Engineer: What is the target?

Analyst: An archaeal acylphosphatase, a small enzyme that hydrolyzes acyl phosphates. The site spans one face of a helix, nearby loops and part of a strand.

Engineer: The target sequence is: MKRAEIRVFGDVQGVFYRSFVETRARMNNIVGWVKNESDGSVSIVAEGEDADAERFVKAIQVRDGTRHVERTQVIWSEASGAFSDFKRLH

The starting minibinder, 93 residues long, is: SNNYYKKLVEKKKDQVLSIMAEELGMTKEEVLEAAKDEESPRADVMRRLIHVGVDGDEEDKEQFKKFLKEMSSKLSDKDRKVLEKIKKKVFAL

The predicted pose of the binder on its target:
Amino acid sequence: MKRAEIRVFGDVQGVFYRSFVETRARMNNIVGWVKNESDGSVSIVAEGEDADAERFVKAIQVRDGTRHVERTQVIWSEASGAFSDFKRLH
Amino acid sequence: SNNYYKKLVEKKKDQVLSIMAEELGMTKEEVLEAAKDEESPRADVMRRLIHVGVDGDEEDKEQFKKFLKEMSSKLSDKDRKVLEKIKKKVFAL
């Protein structure tokens, strides 16, 4: 199992992006959290099976005319095992 | 399961597109194509309505209601009325 610490930049706040991320996490059996940051970016911690985590990271990099991920930073590490669900932080 | 949740999301998207297609007098394919127009206020509302209808929680729905009120001056009366009707049906799903 692997862990991704993710920072997403672009048109990603005020456009239902955290809910989209939550949906994609559930579709890929990902646990962790998503949070809006004060600088307009979105932070995500994602843990799951290696292939699931990789699919999740690809799935959240959207551009659909409303949401536009311009840049994504990802740090991969071993899963902590600290999470049992995926939640939206405020 | 992962497959169960994927089917739930696909079903929700189909329900949203069906409502939009019926109210706009289009096919679902035409709705998706019309929603791609990055210069159209109606298309912007359509995209956001699909997003909130598929993925949205109650906070997202309240944010969308506020957004639609803000967009009312950029929409024709006809478009505003039909989009309000679509919103009501989508949020009732």

How do they meet?

Analyst: Binder helix 1 lies against the target's T23, R26 and M27. Helices 3 and 4 surround target F16, with helix 3 also reaching the target's D64 to R67 loop. Every structure and binding change here is computed, with no lab measurement behind it.

Engineer: What do the binder swaps N2H and E38A do?

Analyst: Predicted affinity is far lower. Both are loop residues: N2 rests against target M27 and N29, and E38 against target G65. The mutant has no reliable pose to show which swap matters, and the starting design stays the incumbent.

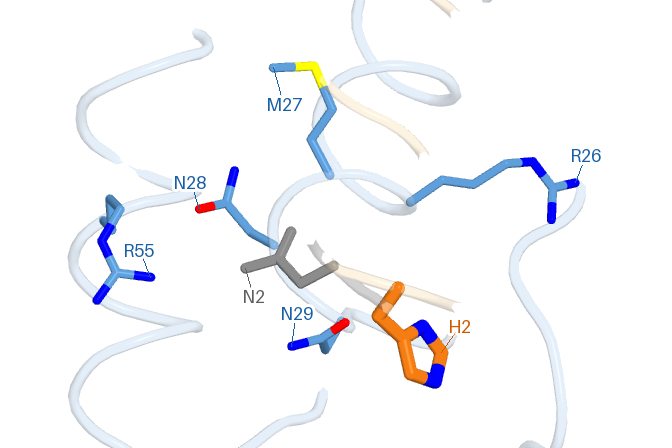
N2H near target M27 and N29, with the old side chain gray, the new one orange and target residues blue. Throughout, dashed lines are the polar contacts of just the one model drawn; the text goes by what most predictions agree on, which may be fewer bonds.

Engineer: And S1M, V9I and D55E?

Analyst: Predicted affinity increases, making this the incumbent. In helix 3, D55 touches target S19, F20 and T23; the longer E55 gives up S19 but forms salt bridges with target R24 and R67. I9 keeps valine's contacts with target T23 and M27, while M1 grazes target N29. Binder E59 also pairs with target R18. The acid's extra reach plausibly helps, though no swap is isolated.

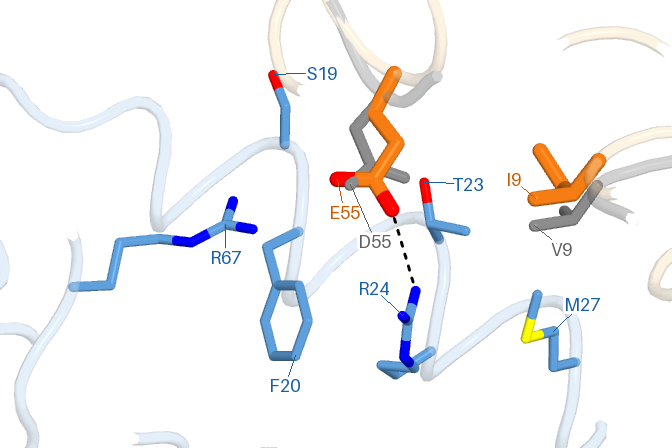
D55E and V9I with target F20, T23, R24, M27 and R67.

Engineer: How about I9V with H51W?

Analyst: The pair is expected to hurt badly, and no dependable pose emerges. Valine merely restores the starting residue, so suspicion falls on helix 3, where H51 nestles against target T66 and R67 and hydrogen-bonds to the latter. Tryptophan may be too bulky there.

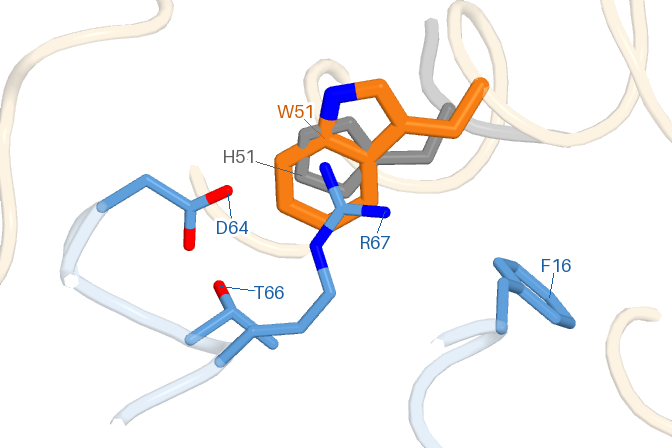
H51W beside target F16, D64, T66 and R67.

Engineer: E55G alone?

Analyst: Predicted affinity decreases, so E55 stays. Glycine loses the salt bridges to target R24 and R67 and the packing against F20 and T23, only brushing S19 and R88. Binder I9 also leaves target M27. The glutamate appears useful, although glycine may loosen the helix too.

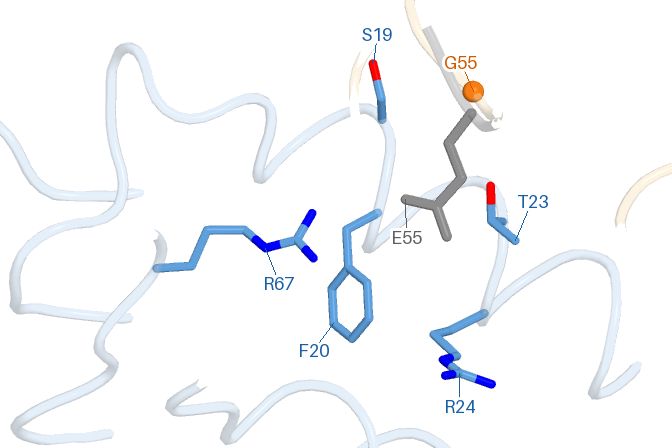
E55G with target S19, F20, T23, R24 and R67.

Engineer: What about N2V, Y5E and E59H?

Analyst: Predicted affinity decreases sharply, with the pose left uncertain. In the incumbent, N2 touches target M27, Y5 in helix 1 covers target T23, R26 and M27, and E59 in helix 4 pairs with target R18. Trading an aromatic ring for a charge and removing an acid could each be costly.

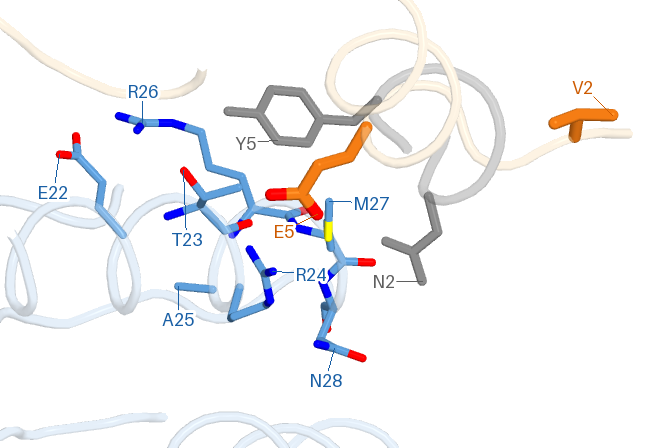
Y5E and N2V, overlaid on the earlier design's pose, near target T23, R26 and M27.

Engineer: E30Q with F64L?

Analyst: These are expected to help, and both are kept. Position 30, in helix 2, has no lasting target contact either way. In helix 4, F64 leans on target F16, which L64 only skims. Meanwhile binder H51 leaves target T66, settles against F16 and hydrogen-bonds to its backbone and to S19. The smaller leucine may permit that rearrangement.

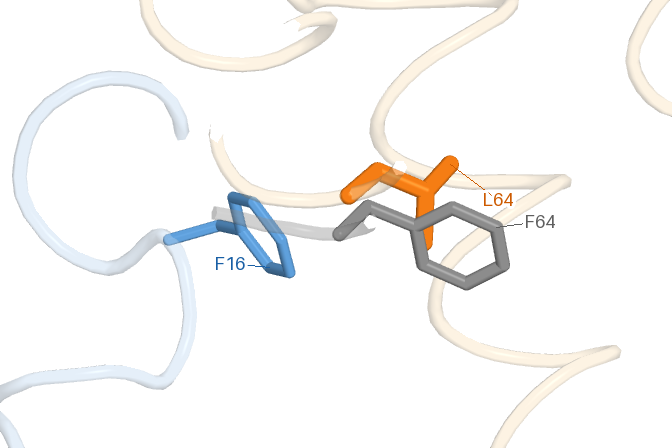
F64L next to target F16.

Engineer: And F67Y?

Analyst: Predicted affinity is higher, giving a new incumbent. This helix 4 position makes no steady contact with the target as either residue, so the contacts don't explain the gain.

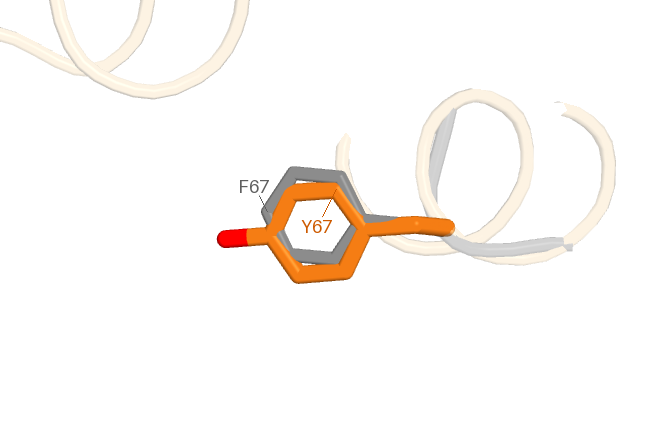
F67Y, with no target residue close enough to draw.

Engineer: What happens with N2R and H51D?

Analyst: Predicted affinity is much lower, and the binder can't be placed reliably. N2 has a backbone hydrogen bond with target M27. H51 fits among target F16, F20 and R67, hydrogen-bonding to the F16 backbone, S19 and R67. Aspartate lacks the ring and cannot normally donate a side-chain hydrogen bond, though N2R may contribute as well.

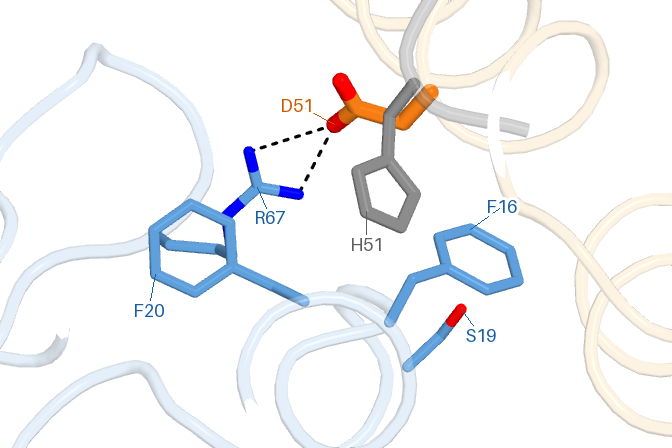
H51D among target F16, S19, F20 and R67.

Engineer: H51S with D57Q?

Analyst: Predicted affinity decreases steeply, without a trustworthy pose. Serine is probably too small to replace the histidine's packing and hydrogen bonds. D57, in a loop, sits near the like charge of target E22 but pairs with target R88; neutral glutamine would remove both the repulsion and the salt bridge.

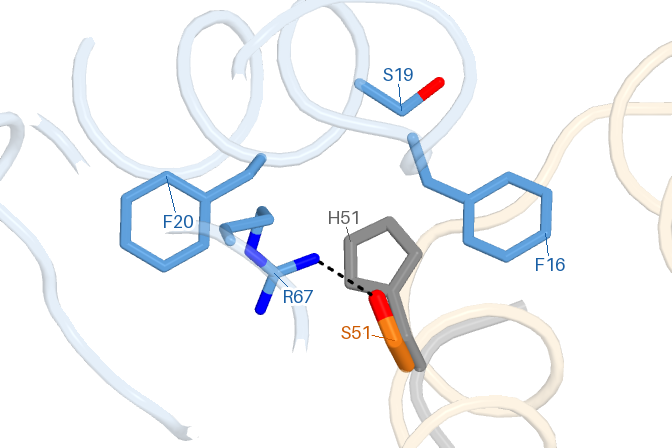
H51S with target F16, S19, F20 and R67.

Engineer: M1N and E55R?

Analyst: They are expected to hurt a great deal, and the pose is unresolved. Binder M1 now lies against target N28 and R55, its backbone hydrogen-bonded to target D52. Binder E55 bonds to target T23 and R24, so an arginine there would likely replace attraction to R24 with repulsion.

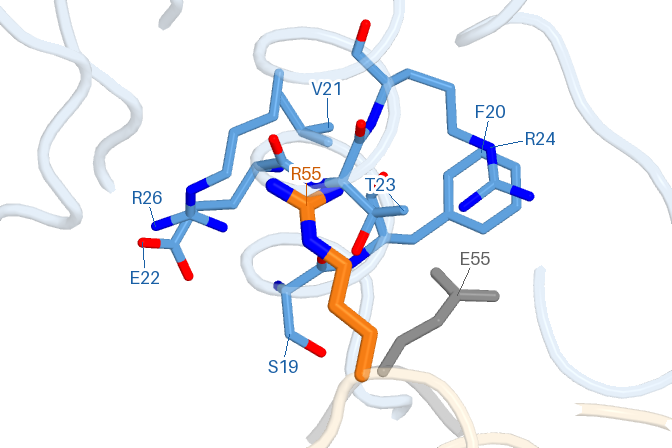
E55R, overlaid on the earlier design's pose, near target F20, T23 and R24.

Engineer: What of N3K and K6V?

Analyst: Predicted affinity increases, and both carry forward. Position 3 in helix 1 stays clear of the target. K6 hardly reaches target M27, whereas V6 sits against it. A compact nonpolar group suits methionine, making V6 the likelier contributor.

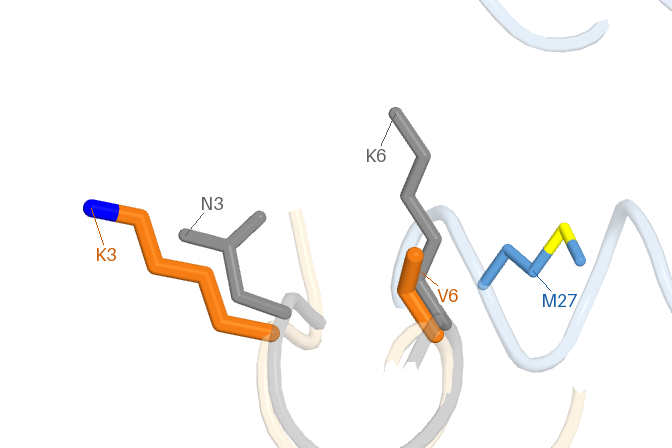
K6V and N3K with target M27.

Engineer: D60Y on its own?

Analyst: Predicted affinity is far lower, and no convincing pose remains. D60, in helix 4, touches target F16 while forming a salt bridge with target R88. Tyrosine removes the charge and adds bulk, so this spot seems to prefer a small acid despite its aromatic neighbor.

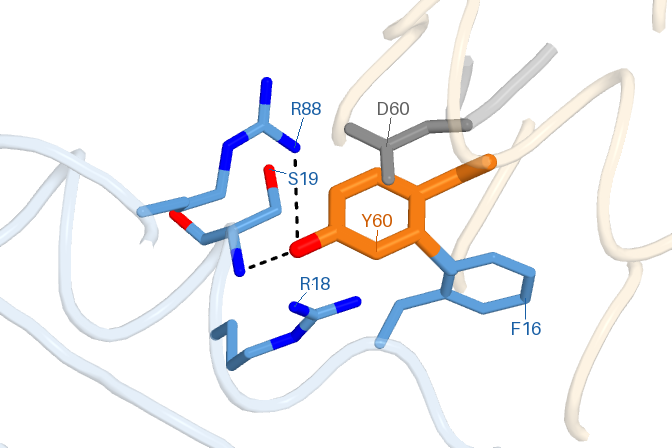
D60Y near target F16, R18, S19 and R88.

Engineer: R47N, R48L and V52Y together?

Analyst: These helix 3 swaps are expected to hurt severely, leaving the binder's position in doubt. R47 hydrogen-bonds to target T66 and the G65 backbone. R48 bonds to the target's G14 backbone and lies along F16 and T66, while V52 also touches F16. Shorter residues probably cannot replace the arginines' bonds, and tyrosine may crowd F16.

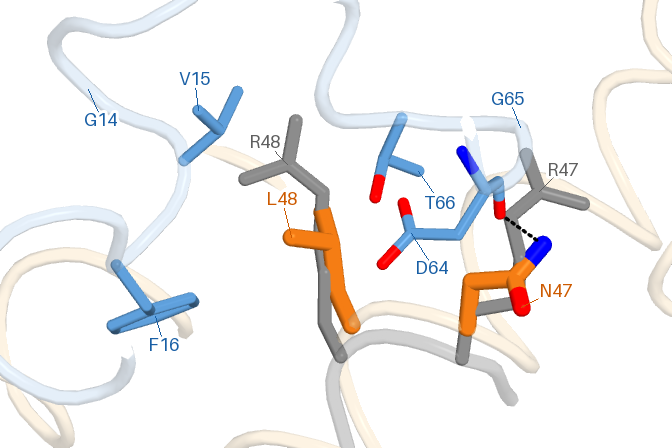
R48L and R47N with target G14, F16, G65 and T66.

Engineer: And M1F with R48G?

Analyst: Predicted affinity decreases greatly. F1 retains methionine's contacts with target D52 and R55. G48, however, loses the arginine's contacts with target G14 and T66 and scarcely meets F16. That looks like the main cost, and new contacts from binder H51 to target S19 and binder E59 to target R18 don't offset it.

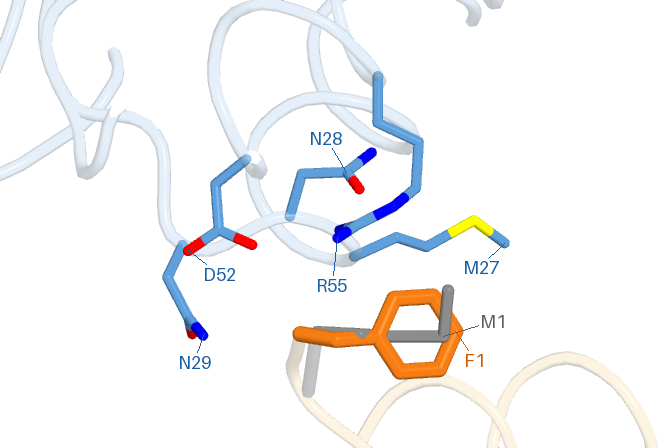
M1F near target M27, N28, D52 and R55.

Engineer: E38K, E59D and D60G?

Analyst: Predicted affinity is much lower. K38 loses glutamate's contact with target G65, and binder R47 lets go of G65 too. D59 pairs with target R18 instead of R88, while G60 loses its R88 salt bridge and most contact with target F16. Losing both links to R88 may matter, consistent with D60Y.

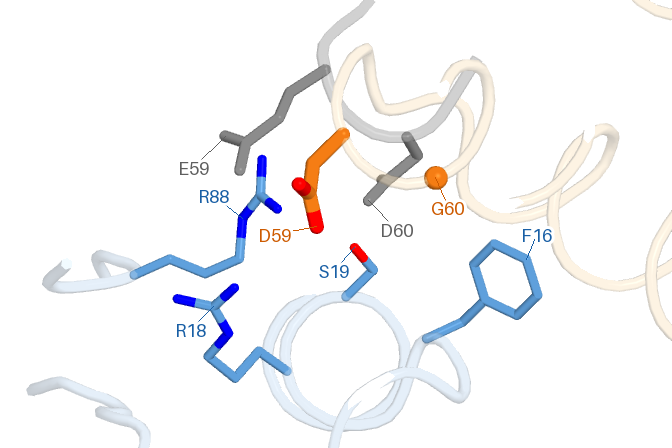
D60G and E59D with target F16, R18, S19 and R88.

Engineer: V82T with L83F?

Analyst: Predicted affinity is higher, and this mutant takes over as incumbent. Neither helix 5 position holds a target contact before or after. Elsewhere, binder D44, R47 and H51 gain hydrogen bonds to target T66, the D64 backbone and R67, respectively. Altered packing within the binder might reposition helix 3.

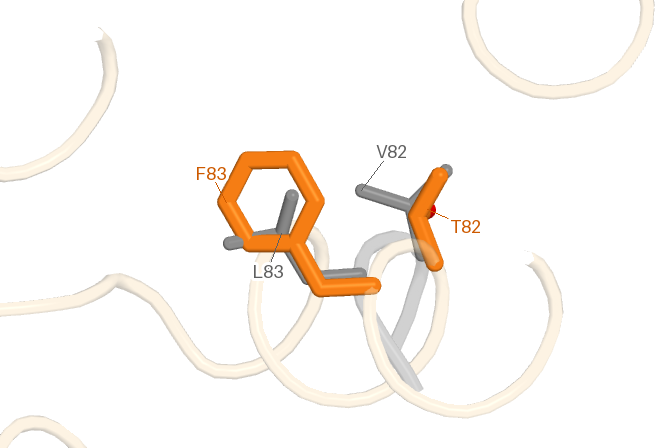
V82T and L83F, with no target residue near enough to draw.

Engineer: V52L with L64D?

Analyst: The combination is expected to hurt substantially. L52 touches target F16 as valine does, and D64 meets it more closely than leucine, placing a charge against a nonpolar ring. Binder D44, R47 and R48 lose hydrogen bonds to target T66, G65 and G14, suggesting that helix 3 is disturbed.

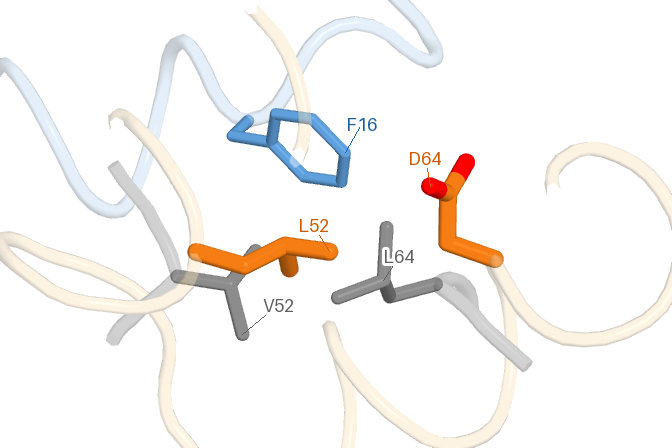
V52L and L64D beside target F16.

Engineer: Which design comes out best overall?

Analyst: The incumbent carrying S1M, N3K, K6V, V9I, E30Q, D55E, F64L, F67Y, V82T and L83F. Its modelled interface is confident, and its predicted affinity is far higher than at the start.

Its sequence is: MNKYYVKLIEKKKDQVLSIMAEELGMTKEQVLEAAKDEESPRADVMRRLIHVGVEGDEEDKEQLKKYLKEMSSKLSDKDRKTFEKIKKKVFAL

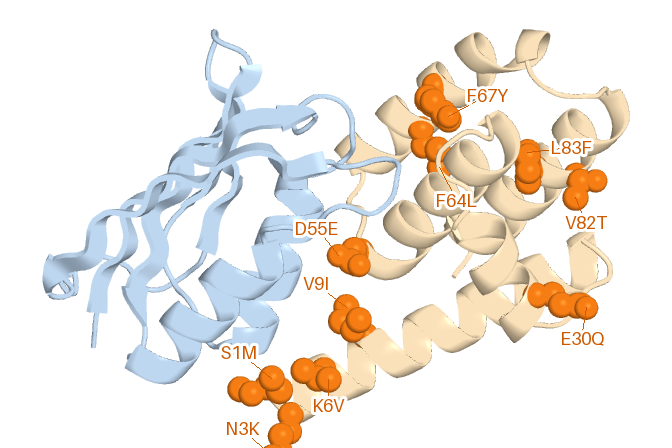
The whole final complex, target pale blue and binder pale orange, with side chains that differ from the start as orange spheres.

Engineer: So what does this target want from a binder?

Analyst: The predictions favor a binder that encloses target F16 with H51, a compact V52 and the long R48, while R47 and R48 hydrogen-bond to the target's loop backbones. They favor Y5, V6 and I9 as hydrophobic cover for target M27. Acids suit the target's arginines: binder E55 for R24, E59 for R18, and D57, E59 and D60 for R88.

They disfavor glycine at binder 55 and tyrosine at 60. Less certainly, since those swaps come in groups, they argue against replacing H51, shortening R47 or R48, reversing the charge at 55, or putting an acid at 5 or 64. Binder positions away from the interface, such as 67, can also raise predicted affinity.